A minibinder for a Methanobacteriaceae nucleic acid-binding protein

How can a small helical protein hold a surface that mixes oily rings, charged side chains and loop backbone? This site on a nucleic acid-binding protein from Methanobacteriaceae presents all three, and covering the rings must be balanced against leaving polar groups without partners. Every structure and binding outcome here is computed, not measured.

Target: MNKPVFYDADCLECFLFVDATYILEELFSKIIIPEQVYNEIMEENTPSLVKRNFKKLKEGFVEIQEMPFGSSQYLAYKSIEKGFWSKAGQICGSGESAAMALAHLNNGIIASNNLSDVEEYIESLDIGLITSSMILTKALEMEIISEDTASSLYLAMIERGIKLPQDSFWEYFDKLYEIDCKRFLKNDFP

Starting binder: NKEEIKKLLKELKKELLKIFEKAVKDKDEEEKKEKRKIFKELFEEIKEELEEELRKKEEKENQ

Computed backbone of the complex, before any changes:
């Protein structure tokens, strides 16, 4: 049984920017986001292209998880946000904290590009992590996209101002993919 | 009512304490002391949020 994947805004927006969310459907069947991430995507300052591409997603592909006051997911979310699970008691952003709370409670994976904030939680929350670069690489391996498409999407993300770990897809593939899968997933890609 | 609020807060504190115990399970006493402070601050924020939610509900019913 595959572990559920919960998206932080930064990772989902990579695919929205380049209109490539079909990769997420092919790999994972659904996009699951907490309401805090939905709200972040719909903020006034979010680029209109991103909002437009999000609104085009078919009903049933996107699942928005609410955080009602007093629920177990609400308490988990607040505890992460307020630094309960970090080494130094550092606070964490609402979208990241909510996505990690859902992953924690559901034996799941957070999809996020914010390694500096999320990496320490892999062990403390017992969750997995996937990044947009890992997703692109897996899509190539599963023949969902071609080599040319993977390289073009990676560069298109950089052109949109997204910070990725290498200057090209092939550098990422050669240098980091295997390392990231071992570090973040214990080689158990969902 | 007042008794229902007290019961709800007791249940929320109980659930938050379970999260605390899980988070500090393998930590030393210095870390536990620091997390206890965060626990107290977070529980006070939850109490304030509950009181605010109840105030909003009361105002809505009076419209």
């Amino acid at each position: 049984m595959n572990k559920p994947v919960f998206y932080d805004a930064d990772c989902l927006e990579c695919f929205l920017f380049v209109d490539a969310t079909y990769i997420l459907e092919e790999l994972f069947s659904k996009i699951i986001i907490p309401e805090q991430v939905y709200n972040e995507i719909m903020e006034e300052n979010t680029p209109s292209l991103v909002k437009r591409n999000f609104k085009k997603l078919k009903e049933g592909f996107v699942e928005i998880q609410e955080m009602p006051f007093g629920s177990s997911q609400y308490l988990a979310y607040k505890s992460i946000e307020k630094g309960f699970w970090s080494k130094a008691g550092q606070i964490c952003g609402s979208g990241e904290s909510a996505a990690m709370a859902l992953a924690h409670l559901n034996n799941g994976i957070i999809a996020s590009n914010n390694l500096s904030d999320v990496e320490e939680y892999i062990e403390s929350l017992d969750i997995g992590l996937i990044t947009s670069s890992m997703i692109l690489t897996k899509a190539l391996e599963m023949e969902i996209i071609s080599e040319d498409t993977a390289s073009s999407l990676y560069l298109a993300m950089i052109e949109r101002g997204i910070k990725l770990p290498q200057d090209s897809f092939w550098e990422y593939f050669d240098k980091l993919y295997e390392i990231d899968c071992k570090r973040f997933l214990k080689n158990d890609f969902p | 009512n007042k008794e229902e609020i007290k019961k709800l807060l007791k249940e929320l504190k109980k659930e938050l304490l379970k999260i605390f115990e899980k988070a500090v399970k393998d930590k030393d006493e210095e870390e536990k002391k620091e997390k206890r402070k965060i626990f107290k601050e977070l529980f006070e924020e939850i109490k304030e949020e509950l009181e605010e939610e109840l105030r909003k509900k009361e105002e809505k019913e009076n419209q």

The binder has 63 residues, so higher numbers always belong to the target. Each mutant is made from, and compared with, the best design so far, called the template.

1. Is there any binding penalty from p.Phe20Tyr with p.Glu45Leu? Prediction: yes, a large one. Binder Phe20 only grazes target Phe84, while Glu45 forms a salt bridge with target Lys82. Leucine cannot pair with that charge, which may contribute, but the mutant has no reliable modelled placement. The template stays.

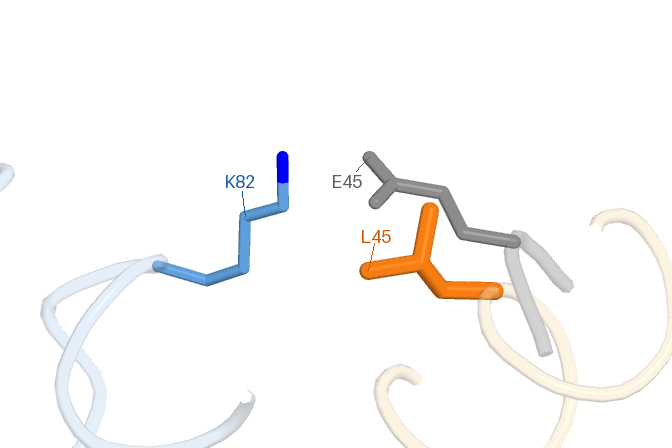
The p.Glu45Leu change beside Lys82, with the old side chain gray, the new one orange and target residues blue. Dashes in these pictures mark polar contacts in a single prediction; some don't hold up in repeat predictions, and the text doesn't count them.

2. Would a mutant carrying p.Leu12Ile and p.Lys35Thr bind better or worse? Prediction: better. On helix 1, Ile12 keeps target Gly70 and trades Phe69 for Leu75. On helix 2, the shorter Thr35 still touches Phe84 but gives up lysine's hydrogen bonds to the backbone of Gly83, Phe84 and Ser86. Binder Lys27 now bonds to the last two, perhaps compensating, and Glu31 meets Lys87. This becomes the template.

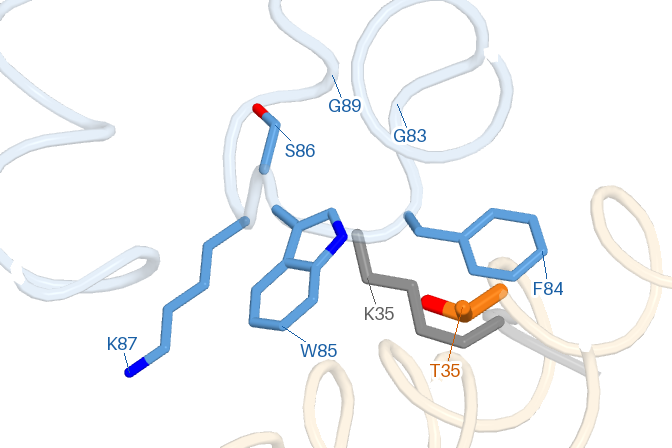
The p.Lys35Thr change beside target Gly83 through Lys87 and Gly89.

3. Do p.Leu42Pro and p.Ile46Leu leave binding intact? Prediction: no, they impair it severely. Binder Leu42 lies against target Lys78, Lys82 and Phe84, and Ile46 against Phe69. Proline lacks the amide hydrogen a helix needs and plausibly disrupts helix 2. No dependable arrangement emerges, and both changes are dropped.

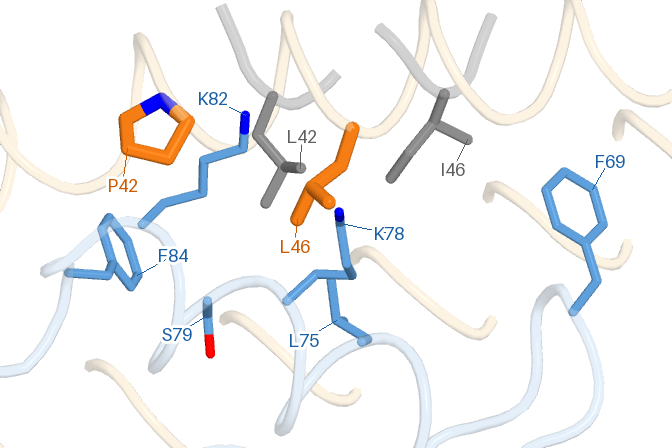
The p.Leu42Pro and p.Ile46Leu changes near target Phe69, Lys78, Lys82 and Phe84.

4. What would you expect p.Ala23Glu with p.Ile46Lys to do to binding? Prediction: probably weaken it greatly. Binder Ala23 touches target Phe84 and Trp85, and Ile46 touches Phe69. Both changes put charge at nonpolar contacts, a likely cost, though the mutant's placement is too uncertain to inspect. Neither is kept.

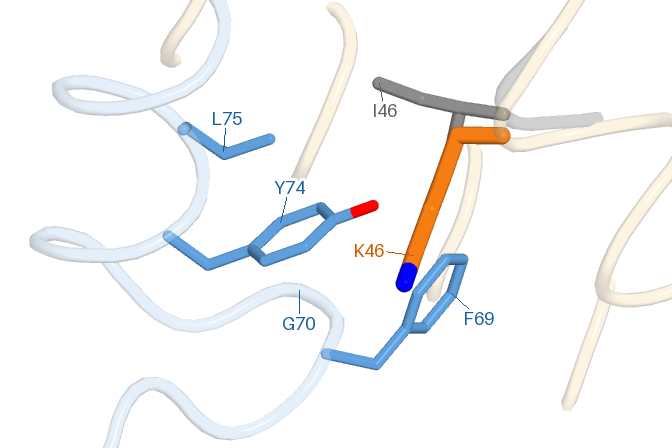
The p.Ile46Lys change, overlaid on the template's pose, near target Phe69, Gly70, Tyr74 and Leu75.

5. Gain, loss or no change from p.Leu16Phe with p.Ala23Ile? Prediction: a large loss. Both helix 1 positions face target Phe84 in the template, so enlarging them together may crowd the ring. Without a credible model of the complex, that remains an inference. The template stands.

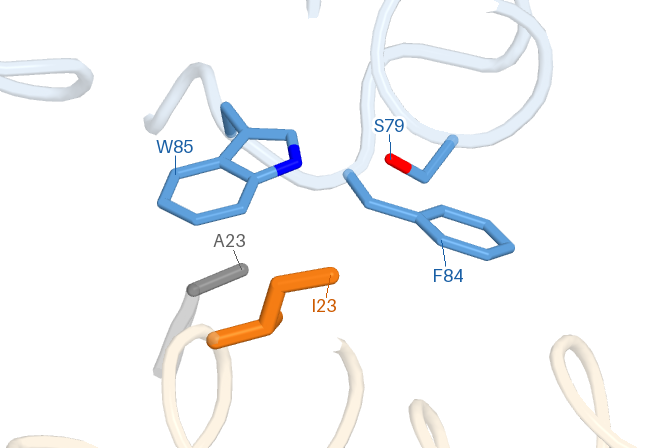
The p.Ala23Ile change near target Ser79, Phe84 and Trp85.

6. Does p.Leu16Phe with p.Leu50Ile carry a penalty? Prediction: yes. Binder Phe16 adds target Leu75 to its Phe84 contact, Ile50 keeps Phe69, and Glu15 gains a hydrogen bond to Ser72. However, Ile19 leaves Phe84, Glu31 leaves Lys87, and the Glu45 bridge to Lys82 breaks. The larger ring may displace the helices. Both changes are discarded.

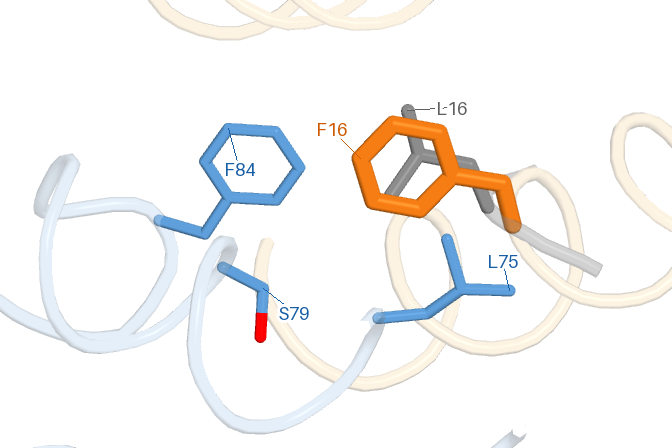
The p.Leu16Phe change among target Leu75, Ser79 and Phe84.

7. Would ordering p.Asp26Tyr with p.Lys27Gln get you a better or worse binder? Prediction: worse. In the binder's loop, position 26 has no lasting target contact either way. Gln27 keeps lysine's hydrogen bond to the Phe84 backbone but loses the one to Ser86, possibly through shorter reach. The template remains.

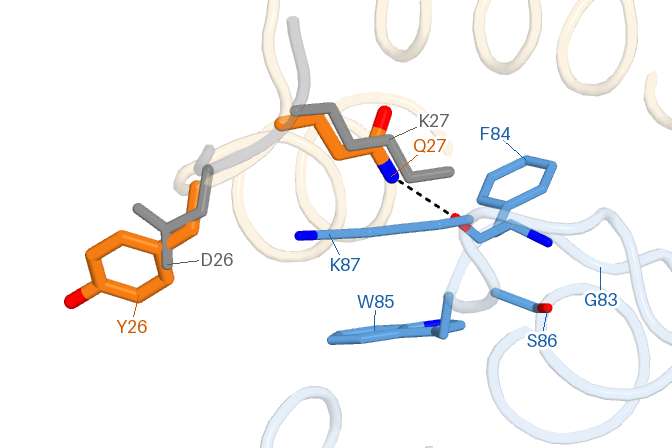
The p.Lys27Gln and p.Asp26Tyr changes beside target Gly83 through Lys87.

8. Does binding survive p.Thr35Tyr with p.Ile38Gln intact? Prediction: no, it falls sharply. Both helix 2 positions still touch target Phe84, and Tyr35 bonds to the Ser86 backbone, but Gln38 loses isoleucine's Lys82 contact. Binder Lys27 forfeits both backbone bonds, and Leu16 shifts from Phe84 to Leu75. Tyrosine may be intruding on the space Lys27 uses. Neither change is retained.

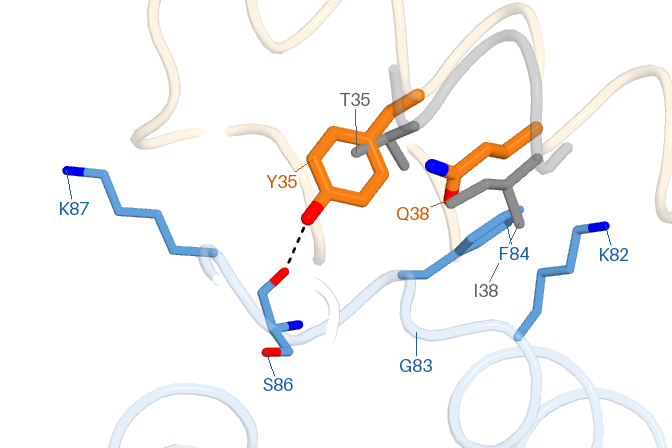
The p.Ile38Gln and p.Thr35Tyr changes near target Lys82, Phe84, Ser86 and Lys87.

9. What effect, if any, should p.Ile38Phe with p.Leu50Glu have? Prediction: probably much weaker binding. Binder Ile38 sits against target Lys82 and Phe84, and Leu50 against Phe69. Bulk at the first position or charge at the second could be responsible, but the mutant finds no convincing fit. The template holds.

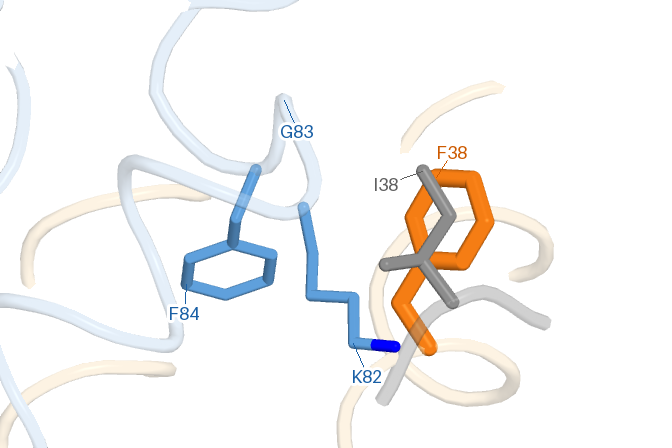
The p.Ile38Phe change beside target Lys82, Gly83 and Phe84.

10. Do p.Leu16Glu and p.Ala23Gly bring gain, loss or no change? Prediction: a heavy loss. Glutamate puts charge where leucine covers target Phe84, while glycine removes the methyl touching Phe84 and Trp85 and tends to loosen helices. Either could explain it, and the new contacts cannot be modelled reliably. Both are set aside.

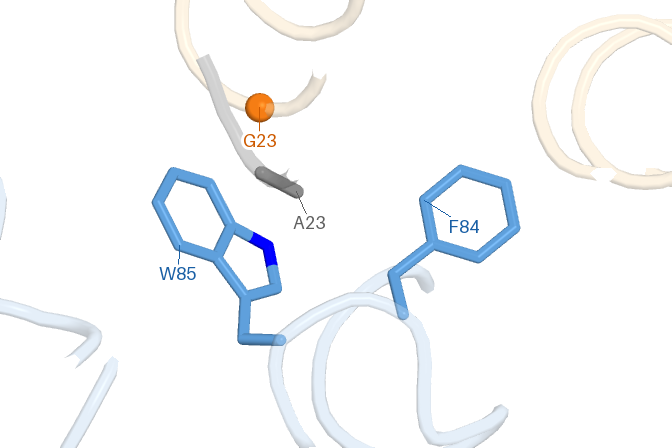
The p.Ala23Gly change beside target Phe84 and Trp85.

11. Any penalty from p.Lys18Ser with p.Lys27Tyr? Prediction: none, they bring a bonus. Binder position 18 stays clear of the target. Tyr27 preserves the backbone bonds to Phe84 and Ser86 and adds packing against Lys87, plausibly because it combines a hydroxyl with a broad ring. Binder Glu15 also bonds to Ser72, while Lys22 leaves Trp85. This is the new template.

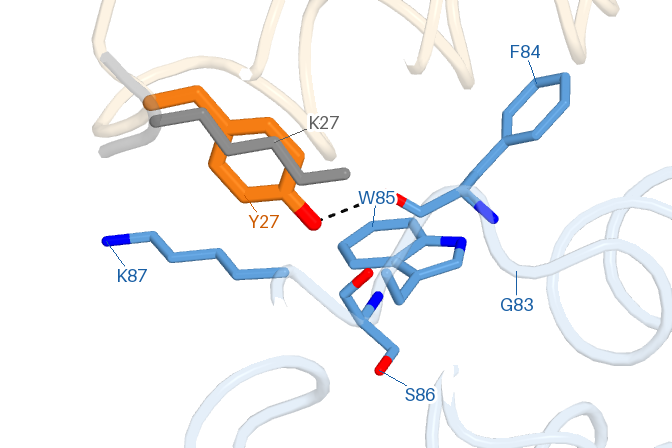
The p.Lys27Tyr change beside target Gly83 through Lys87.

12. Would a mutant with p.Asp26Gln and p.Tyr27Met bind better or worse? Prediction: worse. Binder position 26 goes from brushing target Lys87 to a backbone hydrogen bond with it. Met27 still touches Lys87 but has no side-chain donor, and the bonds to Phe84 and Ser86 vanish, the likeliest cost. Binder Phe20 also leaves Phe84. The template stays.

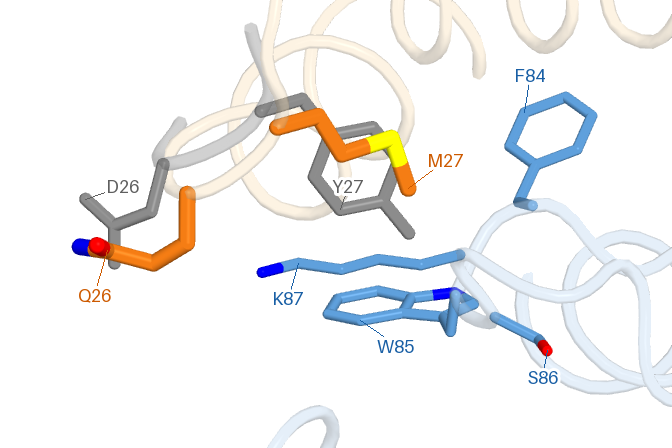
The p.Tyr27Met and p.Asp26Gln changes beside target Phe84 through Lys87.

13. Is binding left intact by p.Ile38Asn with p.Glu53Arg? Prediction: yes, and it improves. Asn38 keeps touching target Phe84 and replaces packing on Lys82 with a hydrogen bond to its backbone. Arg53 reaches Phe69, which glutamate does not, and its long, flat-ended side chain suits a ring. Binder Glu41 gains a salt bridge to Lys82, while Glu49 loses its bond to Tyr74. The credit cannot be divided, and both changes enter the template.

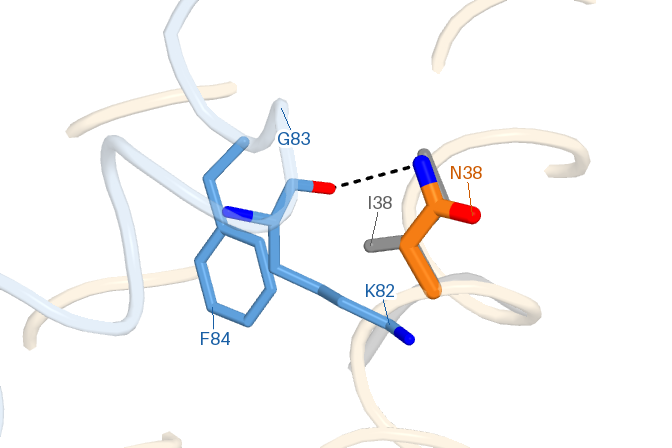
The p.Ile38Asn change beside target Lys82, Gly83 and Phe84.

14. What would you expect from p.Glu49Met with p.Leu50Arg? Prediction: probably far weaker binding. Both binder positions leave target Phe69 as the binder settles differently, with Met49 against Trp85 and Ser124, and Arg50 bonded to the Phe84 and Ser86 backbone. Charge at position 50 may disfavor the original arrangement. Neither change is kept.

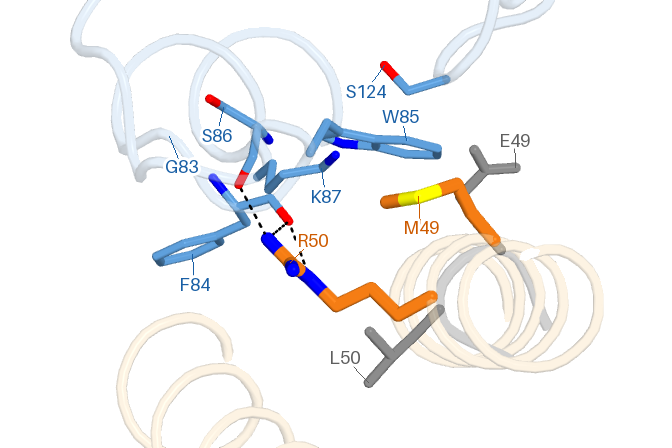
The p.Leu50Arg and p.Glu49Met changes, with the template overlaid on the mutant's pose, near target Gly83 through Lys87 and Ser124.

15. Gain, loss or no change from p.Glu49Ile with p.Leu50Ile? Prediction: essentially no change. Both isoleucines maintain contact with target Phe69, suggesting that nonpolar replacements are tolerated. Binder Leu16 gains Leu75, while the Glu41 salt bridge disappears. The template is retained.

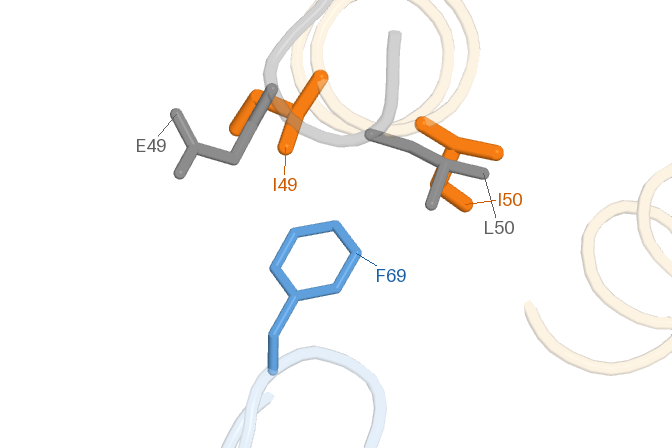
The p.Glu49Ile and p.Leu50Ile changes beside target Phe69.

The best design is mutant 13, predicted to bind far better than the start through a confidently modelled interface. It carries p.Leu12Ile, p.Lys18Ser, p.Lys27Tyr, p.Lys35Thr, p.Ile38Asn and p.Glu53Arg.

Final binder: NKEEIKKLLKEIKKELLSIFEKAVKDYDEEEKKETRKNFKELFEEIKEELEERLRKKEEKENQ

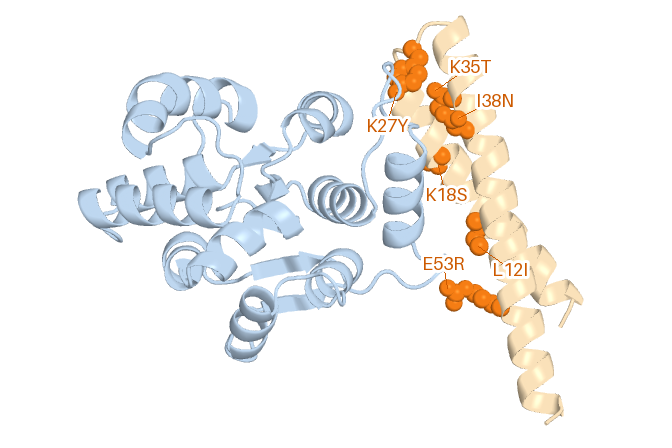
The final complex, with the target pale blue, the binder pale orange and side chains that differ from the start as orange spheres.

Because changes come in pairs, the preferences at single positions are inferences. The predictions favor a nonpolar cradle for target Phe84, Trp85 and Leu75, built from binder Ile12, Leu16, Ile19, Phe20, a small Ala23, Phe39 and Leu42. Target Phe69 suits aliphatic residues at 46 and 50, with Arg53 alongside. The target's backbone calls for well-placed donors, Tyr27 and Asn38, with a compact Thr35 nearby, while Glu41 and Glu45 pair with target Lys82. The predictions argue against charge at binder positions 16, 23, 46 and 50, extra bulk at 16, 23, 35 and 38, proline or glycine at helical contacts, and loss of hydrogen bonding at 27.